Q: What surface of the target does this binder cover?

A: It covers a mostly helical patch on the phosphocarrier protein NPr from Alphaproteobacteria, where hydrophobic side chains lie among charged, mainly acidic ones. The binder is a nanobody, and numbering runs sequentially along each chain, not by an antibody scheme. Every structure and outcome here comes from computational prediction, not from an assay.

Q: The target sequence is: MPTRRFEIVNEKGLHARASARFVETVELFDARARVARDGLVAEGDSLMGLLMLTASRGTTIEVEASGAEAEAMLDALGELIATRFGEEM

The starting nanobody is: EVQLVESGGGVVQPGRSLRLSCAASGFTFRYYGMHWVRQAPGKGLEWIGNILPGGTTDYNPSLKSLVTISRDDSTNTLYLQMNSLRAEDTAIYYCARNMYVGGSSYDDIKYWGKGTLVTVSS

In silico complex, binder last:
């Protein structure tokens, strides 16, 4: 199961809007994501789970992917995060 | 900088077909949902349809039988095929991109091309 680490780079971090966009991205793929930060774990399609990770700017999350499109999903999540979830800051 | 440039518009006779192209640059095209939207003279914007990463399409039900949206991720190009054109299809046709990776809704459109004019005239 491929795993990647992503640094959160948007000003507000993994707040409600960013988390919703993360979920929407996961749902485009025939894949599942399990997201971890400092021992906390969330499913990638769980808005409340992602919010409870409290991943602020500068922190790293680890995403473990499974399913037929696991690598493509990780690539897209990387792009989403690198572009600040579409936020200016 | 996100840039979308439509081409292929012009004057065509009723009943003919026309293929529009949209050249995309300034972003990683294959990750984004893309849309076609049109505006007839004196009318509001009318959503034609979208195409998601991976090629899944959704269409305005009123136009579904007349249009086909496709994409070529290797050339960063979006296409709109229109068949059996009618005078009411006269409009400016816009290529558009969602605000963020994973967006799919018309409400998430942020970036627009300048449009290409299609005039259907006998």
């Amino acid at each position: 199961m491929p795993t990647r680490r992503f640094e959160i780079v948007n000003e507000k971090g993994l707040h409600a809007r960013a988390s919703a966009r993360f979920v929407e991205t996961v749902e485009l793929f025939d894949a599942r994501a399990r997201v971890a930060r400092d021992g906390l774990v969330a499913e990638g399609d769980s808005l409340m789970g992602l919010l409870m990770l409290t991943a602020s700017r500068g922190t790293t999350i680890e995403v473990e992917a499974s399913g037929a499109e696991a690598e493509a999903m990780l690539d897209a999540l990387g792009e989403l995060i690198a572009t600040r979830f579409g936020e200016e800051m | 900088e996100v840039q979308l440039v439509e081409s292929g518009g012009g004057v065509v006779q009723p009943g003919r077909s026309l293929r529009l192209s949209c050249a995309a640059s300034g972003f990683t095209f294959r990750y984004y949902g893309m849309h076609w939207v049109r505006q007839a003279p004196g009318k509001g914007l009318e959503w034609i349809g979208n195409i998601l990463p991976g090629g899944t399409t959704d269409y305005n039900p009123s136009l579904k039988s007349l249009v086909t949206i496709s994409r070529d991720d290797s050339t960063n190009t979006l296409y709109l095929q229109m068949n059996s054109l009618r005078a009411e299809d006269t409009a400016i046709y816009y290529c558009a991109r969602n605000m963020y990776v994973g967006g799919s809704s018309y409400d998430d459109i942020k970036y627009w091309g300048k449009g290409t004019l299609v005039t259907v005239s006998s």

The first step is L52K in CDR2, where the leucine grazes target L28. Is it likely to hurt the interaction?

A: Yes, it is predicted to hurt, and the variant has no reliable placement on the target. A charge may be poorly tolerated beside that leucine. The starting design remains the incumbent, the best so far, on which the next substitution is made.

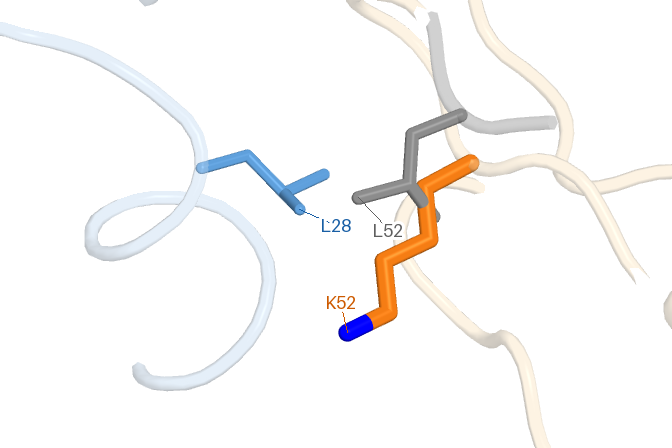
L52K beside target L28, with the old side chain gray, the new one orange and target residues blue. Throughout, dashed lines are the polar contacts of just the one model drawn; some don't hold up in repeat predictions, and the text doesn't count them.

Q: Binder M99, in CDR3, lightly contacts target R21 and G86. Is M99Y a favourable change?

A: No, the prediction is unfavourable, so methionine stays. The binding arrangement becomes uncertain, perhaps because a rigid ring cannot fit where a flexible chain does.

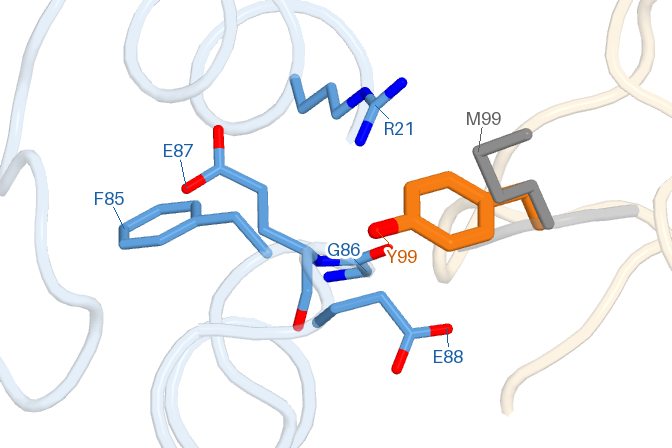
M99Y overlaid on the earlier design's pose, near target R21, F85 and G86.

Q: In CDR1, Y31 rests against target D75, A76 and E79. Does Y31F enhance binding?

A: Yes, it enhances predicted binding and gives a new incumbent. F31 lies against the same three residues, so the contacts do not explain the gain. Possibly the ring does the useful packing, while the hydroxyl sheds water for little return.

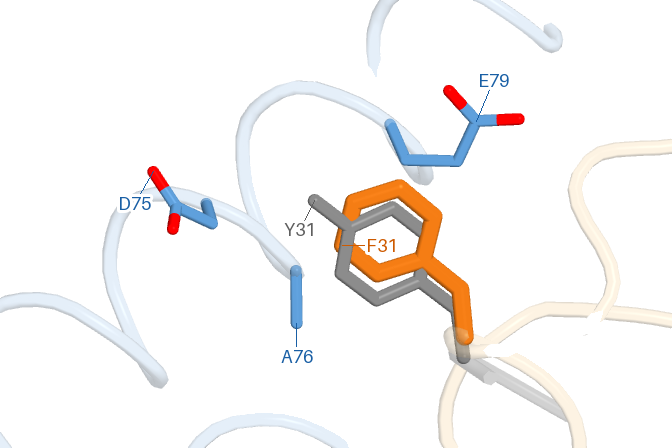
Y31F with target D75, A76 and E79.

Q: T56, in CDR2, has no consistent contact with the target. Is T56R likely to hurt?

A: No, it is expected to help, and R56 joins F31 in the incumbent. The arginine only brushes target L28. Its length and positive charge may suit the edge of this acidic surface.

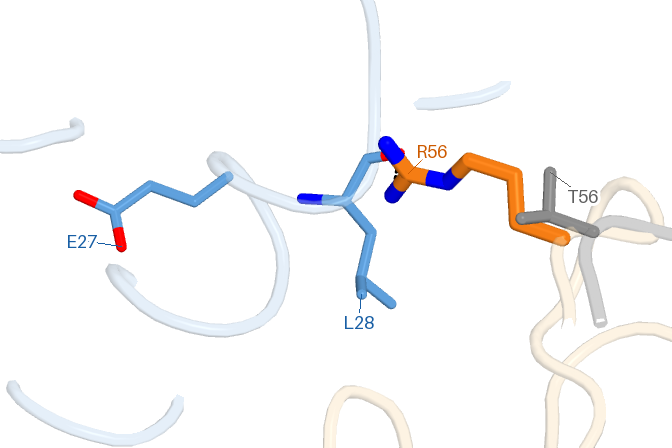
T56R with target E27 and L28.

Q: V101, in CDR3, makes a backbone hydrogen bond to target T25 and sits against A76, E79 and L80. Is V101P favourable?

A: No, it is computed to be unfavourable, and valine stays. Proline keeps target E79 and L80 but loses A76 and the bond to T25. Elsewhere, binder R30 gains a salt bridge to target D75, and binder Y32 packs against and hydrogen-bonds to target E79. These gains apparently cannot offset the cost of proline, which has no backbone NH and restricts the loop's shape.

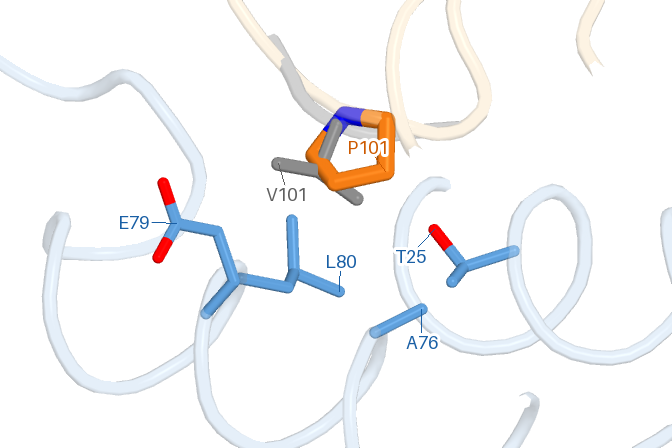
V101P with target T25, A76, E79 and L80.

Q: Binder R56 just reaches target L28. Does R56I enhance binding?

A: No, it sharply reduces predicted binding, so arginine stays. No dependable complex emerges. A branched, wholly nonpolar side chain may suit this loop position poorly, though losing so light a contact hardly explains the size of the drop.

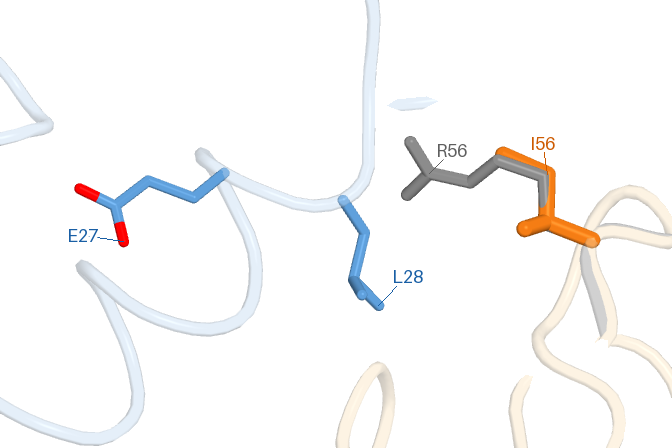
R56I overlaid on the earlier design's pose, near target E27 and L28.

Q: G102, in CDR3, skims target E24, T25 and L28. Is G102R likely to hurt?

A: Yes, it is predicted to hurt badly, and the incumbent stands. The nanobody has no clear docking position. Glycine probably lets the loop pass close to the helix, leaving too little room for arginine.

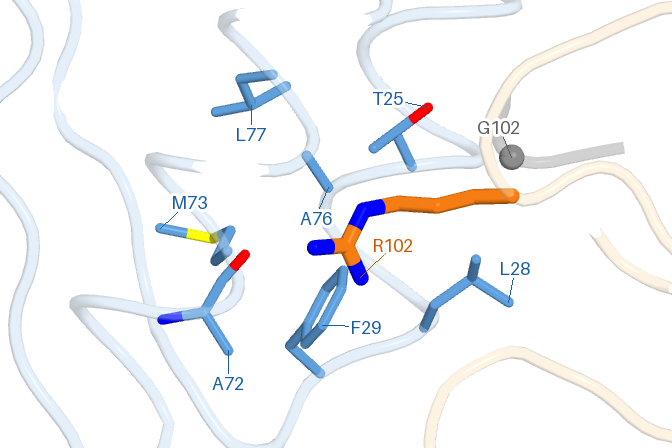
G102R overlaid on the earlier design's pose, near target T25, L28, F29 and A76.

Q: Binder F31 lies against target D75, A76 and E79. Is the reversion F31Y favourable?

A: No, it is modelled as unfavourable, so F31 stays. Tyrosine touches the same residues, which again suggests that the hydroxyl itself carries a cost.

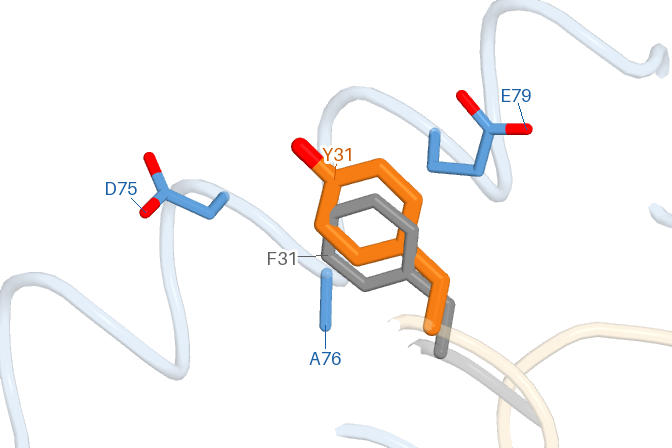
F31Y with target D75, A76 and E79.

Q: G54, in CDR2, makes no lasting contact with the target. Does G54T enhance binding?

A: Yes, predicted binding improves, and the incumbent becomes Y31F/G54T/T56R. The threonine settles against target F29. It likely adds a little packing surface where glycine has no side chain to offer.

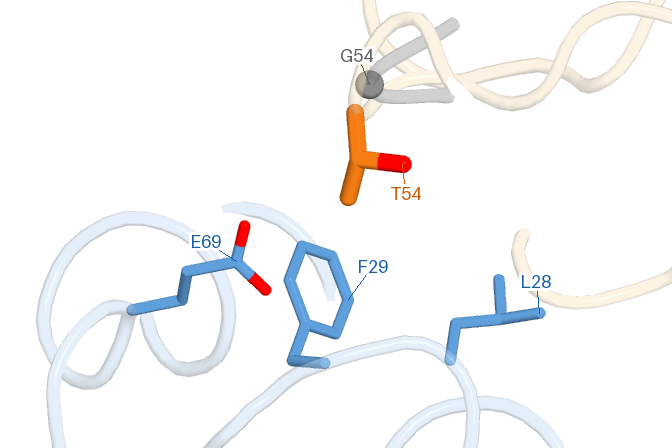
G54T with target L28, F29 and E69.

Q: In this incumbent, V101 still bonds to target T25 and contacts A76, E79 and L80. Is V101P likely to hurt here?

A: Yes, and this time the predicted loss is large, so valine stays. Proline retains only target L80. Binder Y32 again gains packing and a hydrogen bond with target E79, and binder Y100 gains packing with target L80. In both backgrounds, new contacts nearby seem a poor replacement for valine's backbone bond and fit.

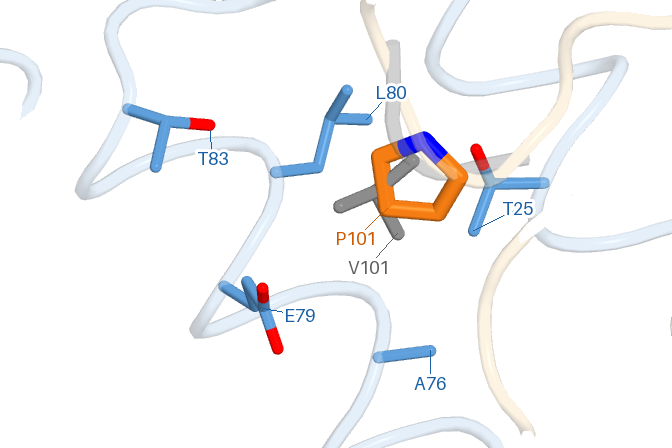
V101P with target T25, A76, E79, L80 and T83.

Q: Binder R56 now hydrogen-bonds to the backbone of target L28. Is R56T favourable?

A: It is predicted to be about neutral, and the incumbent keeps arginine. Threonine has no stable contact with the target, so that hydrogen bond appears to be worth little. Arginine's earlier advantage may fade once binder T54 supports the same loop.

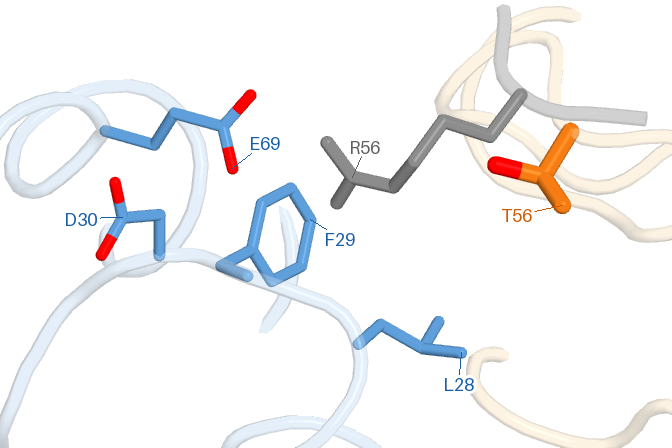
R56T with target L28, F29, D30 and E69.

Q: Back in CDR1, F31 covers target D75, A76 and E79. Does F31R enhance binding?

A: No, it greatly reduces computed binding, and F31 stays. The variant finds no convincing placement. Two nearby acids might seem to invite arginine, but the site apparently prefers a ring lying across the alanine and the carbon portions of those acidic side chains.

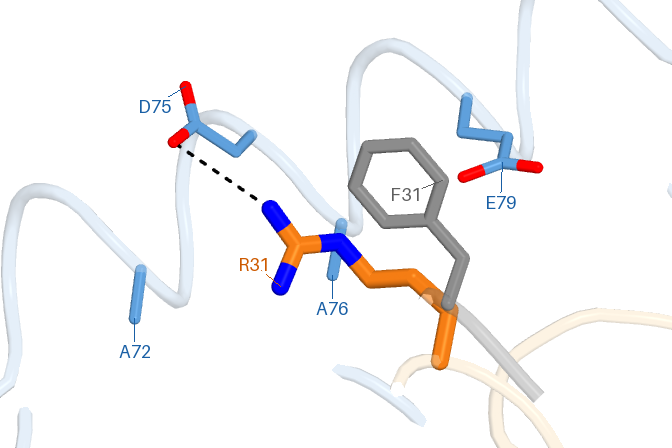
F31R with target A72, D75, A76 and E79.

Q: Is R56E, which replaces the arginine bonded to the backbone of target L28, likely to hurt?

A: Yes, it is expected to hurt, and it is not kept. Glutamate makes no persistent contact. Threonine loses the same bond without penalty, so the likelier cause is negative charge near an already acidic surface.

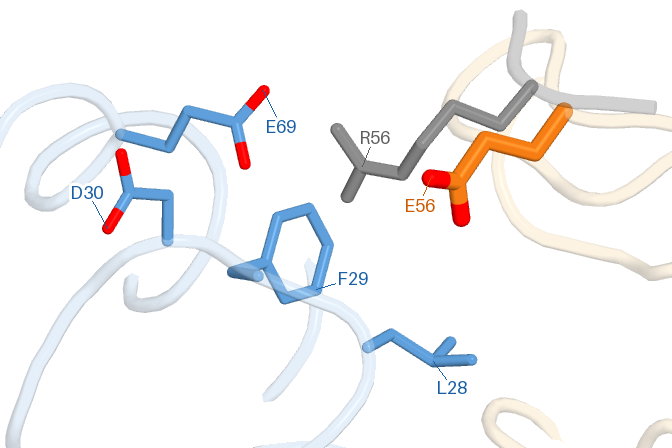
R56E with target L28, F29, D30 and E69.

Q: Starting from that same arginine and its bond to target L28, is R56Y favourable?

A: The prediction is neither favourable nor harmful, so the incumbent is unchanged. Tyrosine has no regular partner on the target, another sign that this position need not make direct contact in the current design.

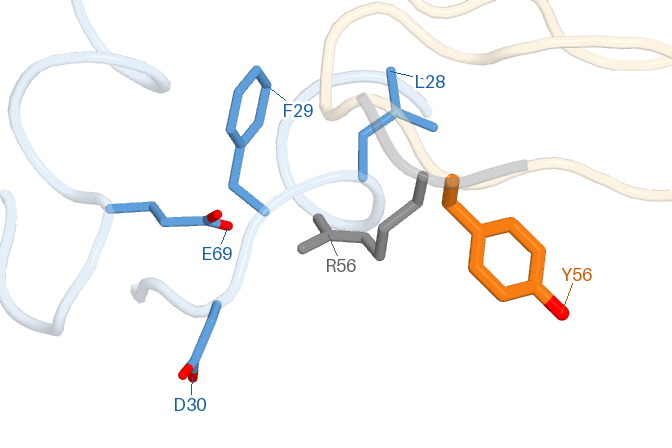
R56Y with target L28, F29, D30 and E69.

Q: G103, in CDR3, has no sustained contact with the target. Does G103A enhance binding?

A: Yes, it enhances modelled binding, and A103 enters the incumbent. Alanine makes only a glancing contact with target E24. That may contribute, or the methyl group may steady the loop by limiting its backbone freedom.

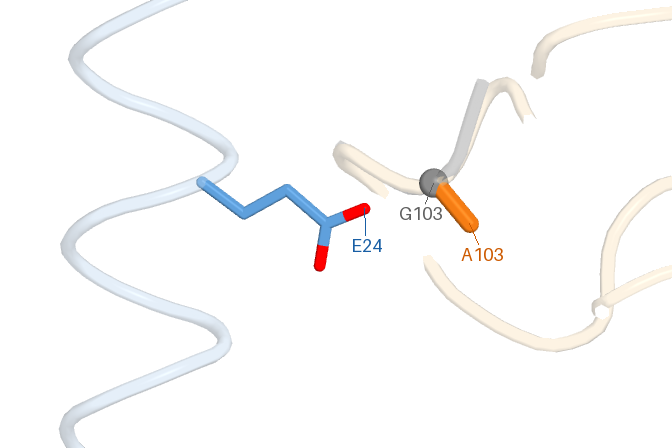
G103A with target E24.

Q: Y100, in CDR3, presses against target R21, E24 and L80 and hydrogen-bonds to E24. Is Y100G likely to hurt?

A: Yes, the predicted damage is severe, and tyrosine stays. The complex is no longer well defined. Glycine removes both the ring and the hydroxyl, probably taking away an anchor that spans two target helices.

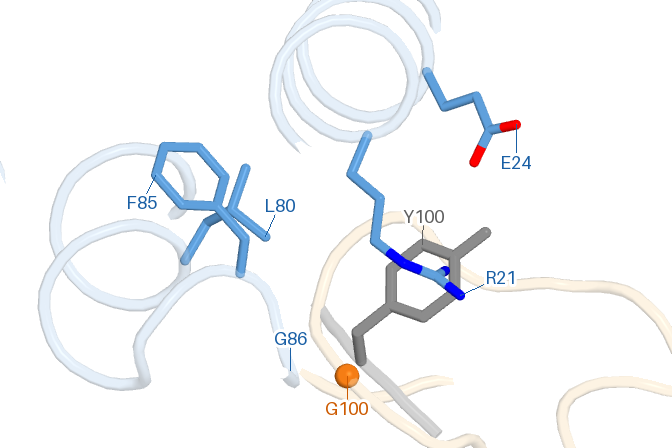
Y100G with target R21, E24, L80, F85 and G86.

Q: P53, in CDR2, is in faint contact with target L28. Is P53F favourable?

A: No, it is predicted to be strongly unfavourable, and proline stays. F53 packs against target F29, while binder T54 loses its own contact there. The ring may displace a useful neighbour, and removing proline may also reshape the loop.

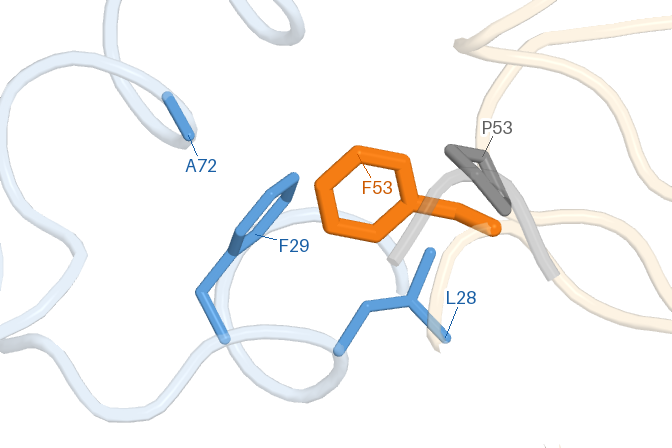
P53F with target L28, F29 and A72.

Q: Which design is best overall?

A: It is Y31F/G54T/T56R/G103A, whose predicted binding is far better than that of the starting design and whose interface is modelled with confidence.

Its sequence is: EVQLVESGGGVVQPGRSLRLSCAASGFTFRFYGMHWVRQAPGKGLEWIGNILPTGRTDYNPSLKSLVTISRDDSTNTLYLQMNSLRAEDTAIYYCARNMYVGASSYDDIKYWGKGTLVTVSS

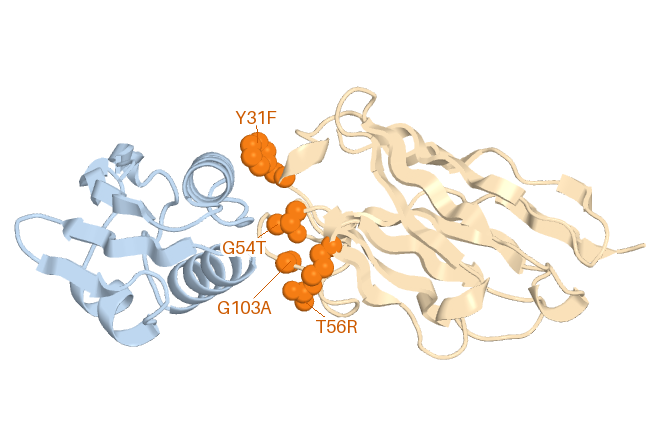
The final complex, with the target pale blue, the binder pale orange and side chains that differ from the start as orange spheres.

Q: What does this target want from a binder?

A: The predictions favour a CDR3 anchored by Y100, with its ring against target R21, E24 and L80 and a hydrogen bond to E24, and by V101, which packs against target A76, E79 and L80 while its backbone bonds to T25. Small residues follow in the loop, glycine at 102 and alanine at 103.

In CDR1, they favour phenylalanine at 31 over tyrosine or arginine, despite the acidic surroundings. In CDR2, they favour proline at 53 and a threonine at 54 that reaches target F29. With that threonine present, arginine, threonine and tyrosine serve about equally at 56. The final model also has binder T28 hydrogen-bonded to target E79, and binder D108 near the like charge of target E24, but no step tests either.

They disfavour glycine at binder position 100, proline at 101, and isoleucine or glutamate at 56. They also warn against treating a light contact as spare room, since L52K, P53F, M99Y and G102R all add charge or bulk at such positions and all weaken predicted binding.